# Design review: a minibinder against Photosynthetic protein synthase I

The target is Photosynthetic protein synthase I from Alphaproteobacteria.

Target sequence: MVVLGAAFVQKGLSSKPAEVVLPEGCNARAFAEIGGPFSLVNQDNLAVTEKSFLGKPALIYFGFTYCPDICPLSLQTMRLALDEAKTVAGSKAGDIQPLLISLDPERDTPAALKAYVASAGFPENLQALTGSVEQVAAAAKAYKVGFRKSVPEGSAAKDYLIDHTSIFYLVDRQGKLSTFFSADPDPKVMGQCLAALSKNGL

Starting binder sequence: MSKSGRKLTAEELLAQQKLDDHMKIFGRKNPEIKKLIEILKEANIERDPKIIQQAKDQYNKLLKDEELIAEPKDFFEFIIKELQ

The predicted pose of the binder on its target:
Amino acid sequence: MVVLGAAFVQKGLSSKPAEVVLPEGCNARAFAEIGGPFSLVNQDNLAVTEKSFLGKPALIYFGFTYCPDICPLSLQTMRLALDEAKTVAGSKAGDIQPLLISLDPERDTPAALKAYVASAGFPENLQALTGSVEQVAAAAKAYKVGFRKSVPEGSAAKDYLIDHTSIFYLVDRQGKLSTFFSADPDPKVMGQCLAALSKNGL
Amino acid sequence: MSKSGRKLTAEELLAQQKLDDHMKIFGRKNPEIKKLIEILKEANIERDPKIIQQAKDQYNKLLKDEELIAEPKDFFEFIIKELQ
């Protein structure tokens, strides 16, 4: 039992376990029927598919640029969790590709997404994906993401919002779902989970 | 007070979160979809064959109204399959 990293753990025991007890999702399991192929366009107007991201794990969030609160908060959480994962696991965690998949193709053009991914507090290497209405719907269907336009009372139809599933999906280097995180995870806990999973070969 | 008390698997936790999201998206304005989602949430926790059968019966009822169920249909089939 080595006290090296353990001296900074809050428990301070002379005991063994190098690893913290993590949320259920950190013991990643195959989710055979969630995830799958997609065909989309990124913020630089380049065609991408799930194959474009093979060889590296990805952390995927479905949202849209007109989302007032939960989407920007979720992307900031993603950045903080990725930073924490790098702190804990070093270069082993550095390959996780953050992805935003738009549910709002009619407003989220590649140009709109390019401006959006530059927002302060978002992951620096965030890629954002859009496409046709059909392409976006197919990607959402592969991940079992429900979504629907809604017009808030008193708003014009053009100012619609999208009610949607708000989950982070972690896929491995083969594009298979490894785990998920709920909409408002503690970014430190999420980052420690990402680090642990990266050490086990995402 | 929950009668189950058991820990949910990662897959069951994901299903519960997706059911909560589909409630917000599709259940607010449709009592029959709301009813199906409530039964599915209970079946996901309890795994009682009687409750699972109630979910199948409610789903089959909704299938007769194809316009109503069209958007969430694939998700409901996925969840019912996972309960079996």

All structures here are computer models, and every effect on binding is predicted from them rather than measured.

## 1. L13A and D21E

Introducing L13A and D21E into the binder's first helix sharply lowers its predicted affinity. A13 still touches target F180, though with a smaller side chain. E21 stays against target T165 but loses the hydrogen bond that D21 makes to the target's S166 backbone, perhaps because the extra methylene misplaces the carboxylate. Either substitution could be responsible, and the starting design remains the current lead.

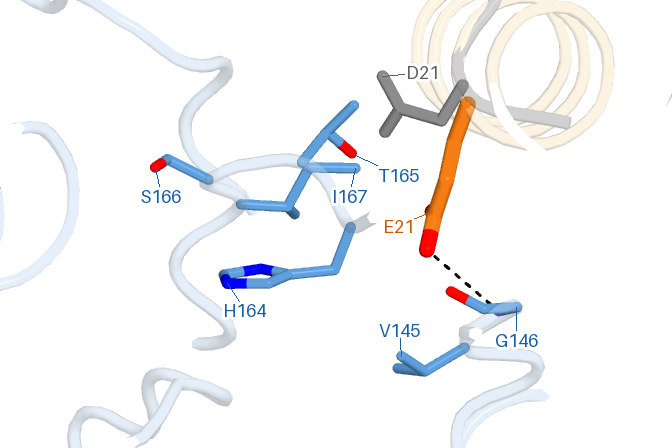
D21E near target T165 and S166, with the old side chain in gray, the new one in orange and target residues in blue. Each close-up shows one of several predicted models, with close polar atoms joined by dashes; the text follows the consensus of the predictions, so the two can differ.

## 2. D21F and E82Q

D21F and E82Q on the binder: predicted binding falls far below the current lead. The mutant cannot be placed reliably, so its contacts are unknown. E82Q removes a negative charge near target E33, which ought to be harmless. Suspicion falls on F21, a bulky ring unable to hydrogen-bond to target S166. Neither is kept.

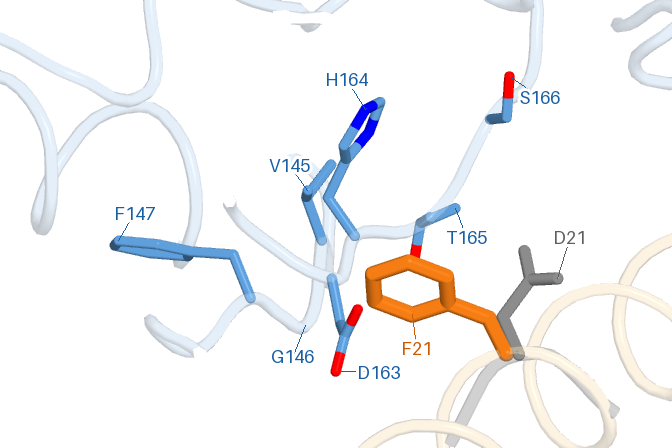
D21F beside target H164, T165 and S166, with the mutant laid onto the earlier pose.

## 3. I25L and F26W

With the current lead as the baseline, I25L and F26W greatly lower predicted affinity. In the lead, binder I25 nestles among target G146, F147, D163 and H164, while binder F26 lies against target R148. The mutant's binding mode is uncertain. Both substitutions preserve hydrophobic character, which suggests that shape matters at one or both sites. The pair is dropped.

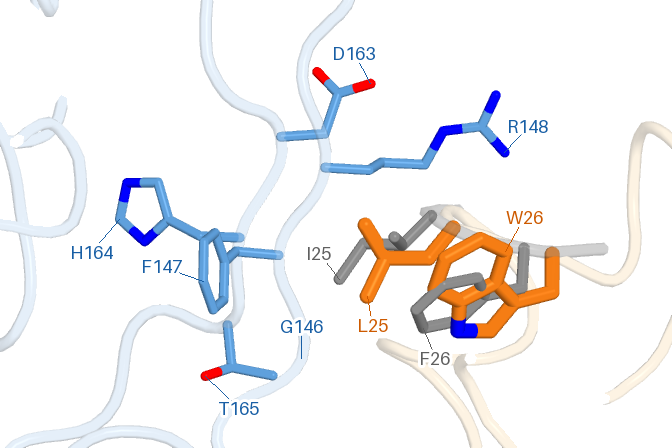
I25L and F26W with target G146, F147, R148, D163 and H164.

## 4. F78M

With F78M, the binder is expected to bind much less tightly. F78, on the fourth helix, rests against target E33, I34 and K144. Methionine keeps these neighbors and adds target F31, so lost contacts do not explain the result. A flat, rigid ring may cover this surface better than a flexible chain. F78M is set aside.

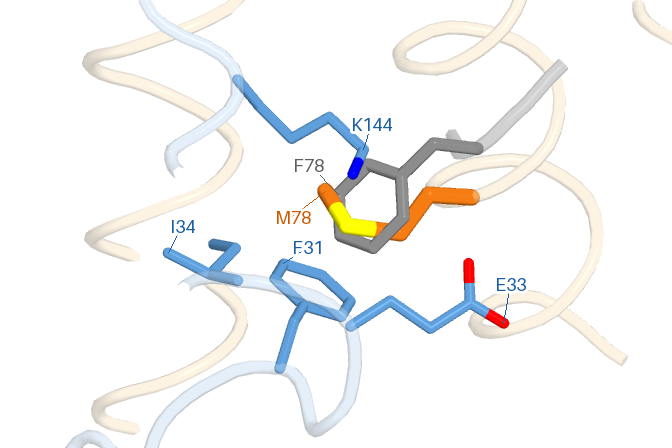
F78M among target F31, E33, I34 and K144.

## 5. L14S and D74Y

The predicted outcome of L14S and D74Y is a large loss of binding. Binder L14 sits in a hydrophobic patch formed by target F31, I34, I167 and F180, and binder D74 forms a salt bridge with target K141. Serine is too small and polar to substitute for that packing, and tyrosine lacks the charge. The mutant's placement is unreliable, and either change might account for the loss. The lead stands.

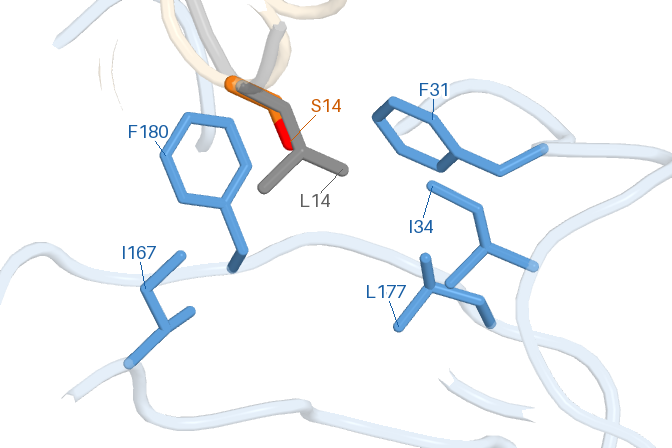
L14S near target F31, I34, I167 and F180, with the mutant laid onto the earlier pose.

## 6. K29D and F78W

Evaluated together, K29D and F78W are predicted to help binding. W78 lies against target I34 and K144 and no longer touches E33. Its broad ring plausibly covers the isoleucine and the lysine's hydrocarbon stem well. Binder position 29, in a loop, has no consistent partner before or after in this comparison. The gain comes even though binder L14 loses target I34 and I167, and D21 loses its hydrogen bond. Neither substitution can take sole credit, and this mutant becomes the current lead.

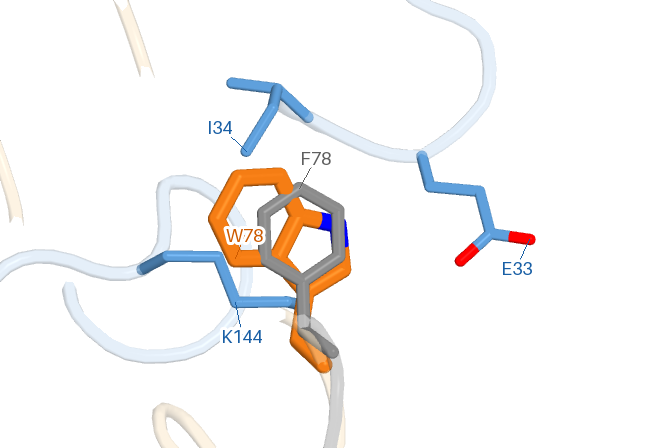
F78W beside target E33, I34 and K144.

## 7. A15F and Q17K

Introducing A15F and Q17K into the binder raises its predicted affinity. A15 has no lasting contact, whereas F15 reaches target A32. K17 meets target I167 and S182, just as Q17 does. The first helix's contacts also rearrange: binder L14 and K18 gain target I34, while A10 and L14 lose target F31. Binder K81 gives up a salt bridge with target E33. The added ring is a plausible contributor, but its effect is not isolated. Both substitutions are carried forward.

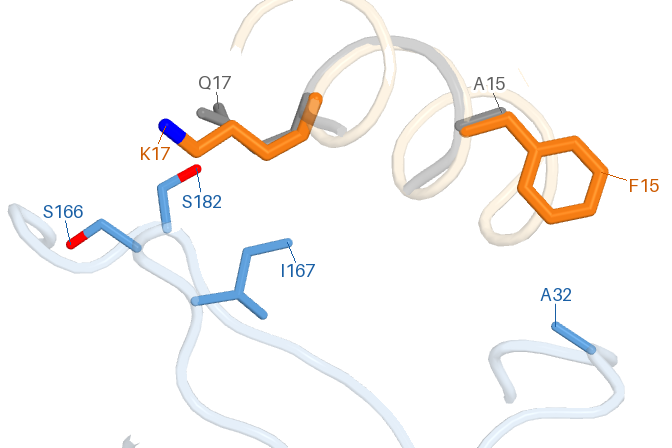
Q17K and A15F with target A32, I167 and S182.

## 8. I25Y

I25Y on the binder: predicted binding is far down against the current lead. The models give no dependable arrangement for the complex. As a lone substitution, this shows that position 25 is sensitive. The site between target G146, F147, D163 and H164 probably suits a compact, branched side chain and lacks room for a phenol ring. I25 stays.

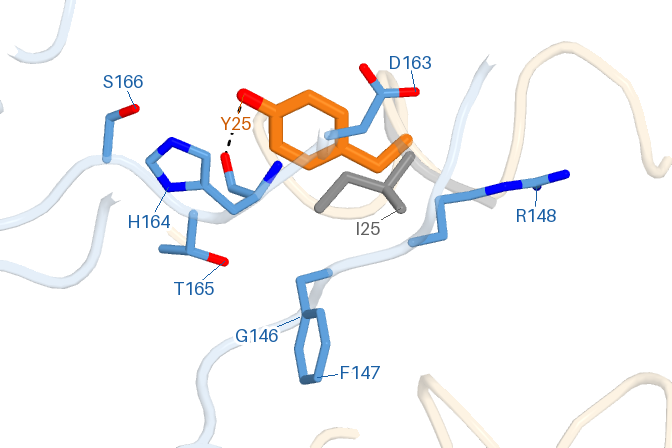
I25Y near target G146, F147, D163 and H164.

## 9. F26N

Relative to the current lead, F26N greatly lowers predicted affinity. Binder F26 lies against target G146 and R148, while asparagine finds no stable partner. An aromatic face can cover glycine backbone and an arginine side chain in a way a short amide probably cannot. Binder R28 also ends up near the like charge of target R148, and binder L13 and F15 lose target F180 and A32, respectively. F26 is retained.

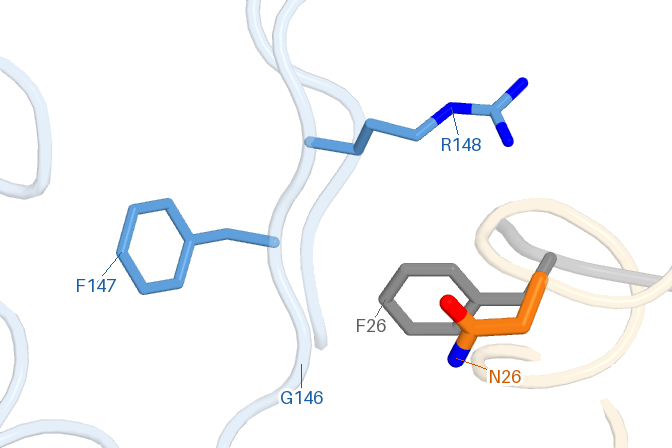
F26N beside target G146, F147 and R148.

## 10. K18L

With K18L, the binder is expected to bind more tightly. Binder K18 touches target I34, K144, I167 and Y169, hydrogen-bonding to Y169 and to the backbone of Y143 and K144. Leucine gives up those bonds and touches only K144 and I167. Binder A10 and L14 regain target F31, and binder F75 meets target K144. The likely lesson is that burying a charge here costs more than its hydrogen bonds repay. This mutant becomes the current lead.

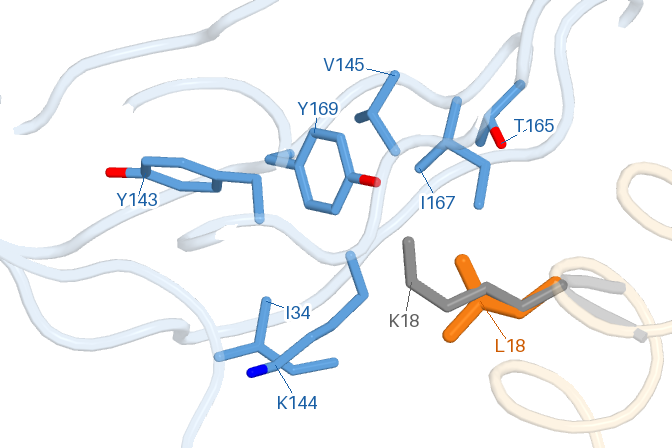
K18L among target I34, Y143, K144, I167 and Y169.

## 11. L14K and F15Y

The computed outcome of L14K and F15Y is a large loss of binding. The binder shifts on the target. K14 leaves target F31 and I34, stays against F180, and hydrogen-bonds to T179 and the backbone of G25, N27 and F180. Y15 trades target A32 for R29 and F180. The new polar bonds apparently cannot replace leucine's hydrophobic fit, although F15Y may share the blame. Neither is adopted.

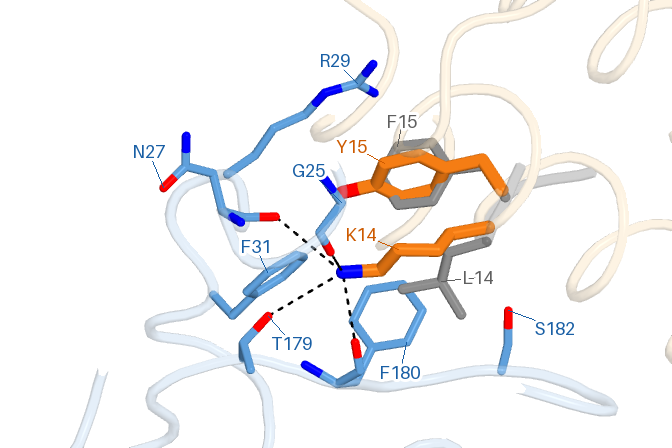
L14K and F15Y near target G25, N27, R29, T179 and F180, with the old binder laid onto the new pose.

## 12. D21V and E82I

Evaluated as a pair, D21V and E82I are predicted to hurt binding badly. In the current lead, binder D21 again hydrogen-bonds to the target's S166 backbone. Valine keeps contact with target T165 but cannot make that bond. Binder position 82 moves from target A32 to E33, and binder F15 also loses A32. The pattern across D21 replacements suggests that a short acceptor is preferred, though each comes with a second substitution. The lead is unchanged.

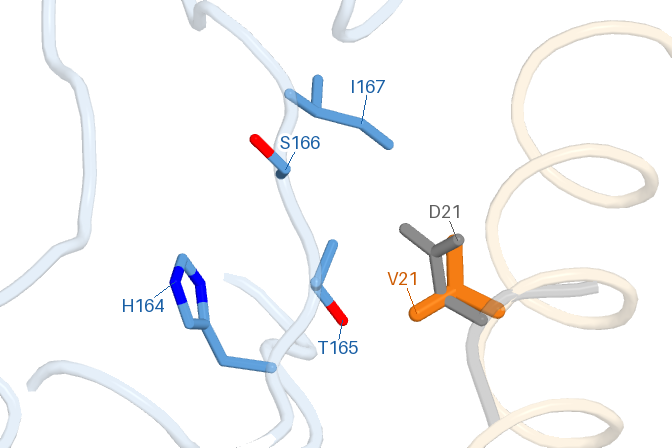
D21V beside target H164, T165, S166 and I167.

## 13. L18E

Introducing L18E into the binder lowers its predicted affinity. Glutamate keeps leucine's contacts with target K144 and I167 and adds a hydrogen bond to target Y169, but no salt bridge with K144 appears. Both lysine and glutamate thus bond to Y169 yet fare worse than leucine, suggesting that the site disfavors charge of either sign. L18 stays.

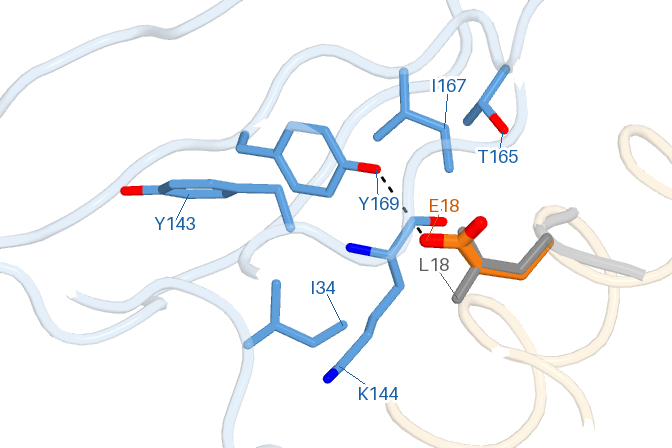
L18E near target K144, I167 and Y169.

## 14. A10S

A10S on the binder: predicted binding is about level with the current lead. Serine touches target A28 and F31 as alanine does, and its hydroxyl gains no hydrogen bond. Elsewhere, the lead's salt bridge between binder D29 and target R148 disappears at little apparent cost. Position 10 seems to tolerate a small polar group, but A10S is not carried forward.

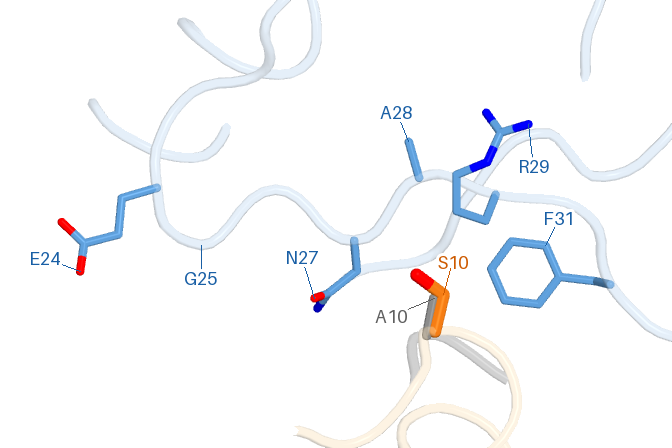
A10S beside target A28 and F31.

## 15. L8T and I25Q

Taking the current lead as the baseline, L8T and I25Q sharply lower predicted affinity. T8, in a binder loop, touches target R29, where L8 has no regular partner. Q25 hydrogen-bonds to the backbone of target G146 and F147, and through its own backbone to R148, but loses isoleucine's packing with F147, D163 and H164. Binder D21 also switches its hydrogen bond from target S166 to T165. Given I25Y, lost fit at position 25 is the likelier cause. Both are discarded.

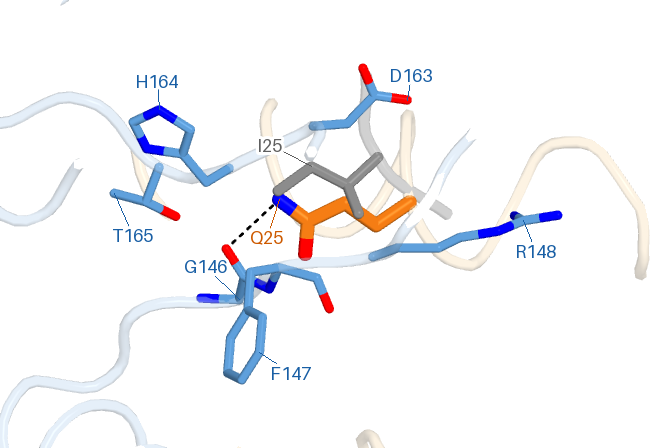
I25Q among target G146, F147, R148, D163 and H164.

## 16. L18M and F26Y

With L18M and F26Y, the binder is expected to bind less tightly. Y26 keeps target G146 and R148 and adds a hydrogen bond to the F147 backbone. M18 keeps target I167 but exchanges K144 for F180. The binder shifts, with A10 and L14 losing target F31 and L13 losing target F180. That displacement may outweigh the new bond, and either substitution could cause it. The lead holds.

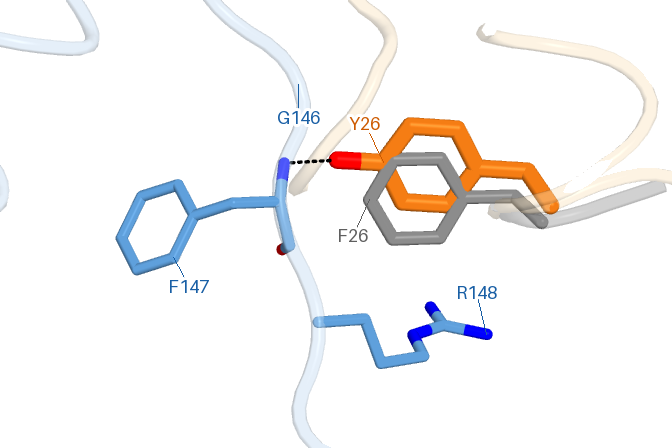
F26Y beside target G146, F147 and R148.

## 17. A10V and F15M

The predicted outcome of A10V and F15M is no real change in binding. V10 keeps target F31 and swaps A28 for G25 and F180. M15 loses the contact F15 makes with target A32, while binder K17 gains target F180. The effects may offset each other, or both positions may be permissive. Neither substitution is kept.

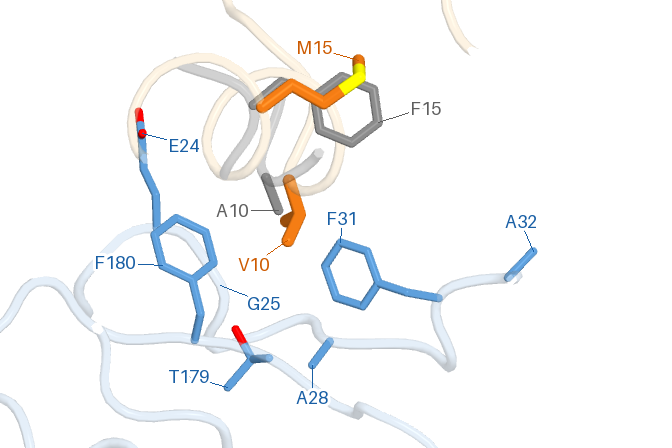
A10V and F15M with target G25, A28, F31, A32 and F180.

## The resulting design

The best design overall is mutant 10, carrying A15F, Q17K, K18L, K29D and F78W. It is predicted to bind far better than the starting binder, and its interface is modelled with confidence.

Final sequence: MSKSGRKLTAEELLFQKLLDDHMKIFGRDNPEIKKLIEILKEANIERDPKIIQQAKDQYNKLLKDEELIAEPKDFFEWIIKELQ

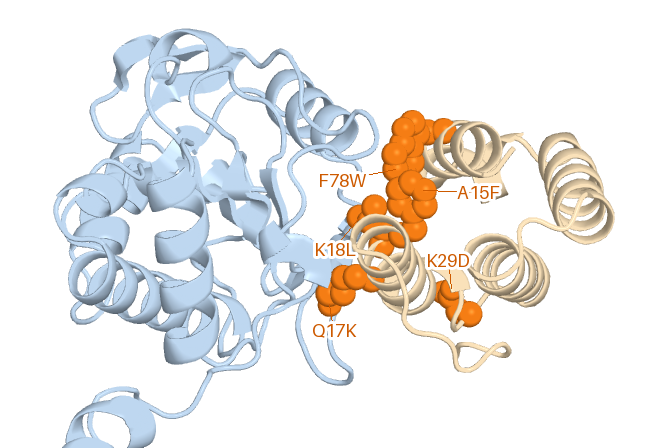
The whole final complex, with the target in pale blue, the binder in pale orange and side chains that differ from the start as orange spheres.

## What this target wants

The predictions favor a well-fitted hydrophobic face on the binder's first helix. The clearest preferences, each supported by single substitutions, are leucine at 18 against target K144 and I167, isoleucine at 25 among target G146, F147, D163 and H164, and phenylalanine at 26 against target G146 and R148. On the fourth helix, they favor an aromatic ring at 78 over target I34 and K144.

Paired substitutions give weaker support for keeping binder L13 and L14 on the patch around target F180, D21 at the target's S166 backbone, and D74 opposite target K141. Binder positions 10 and 15 appear more forgiving.

The models argue against charge at binder position 18, polar residues at 14, bulky or polar residues at 25, a short amide at 26 and methionine at 78. Above all, they do not favor trading hydrophobic fit for extra hydrogen bonds, which repeatedly accompanies weaker predicted binding.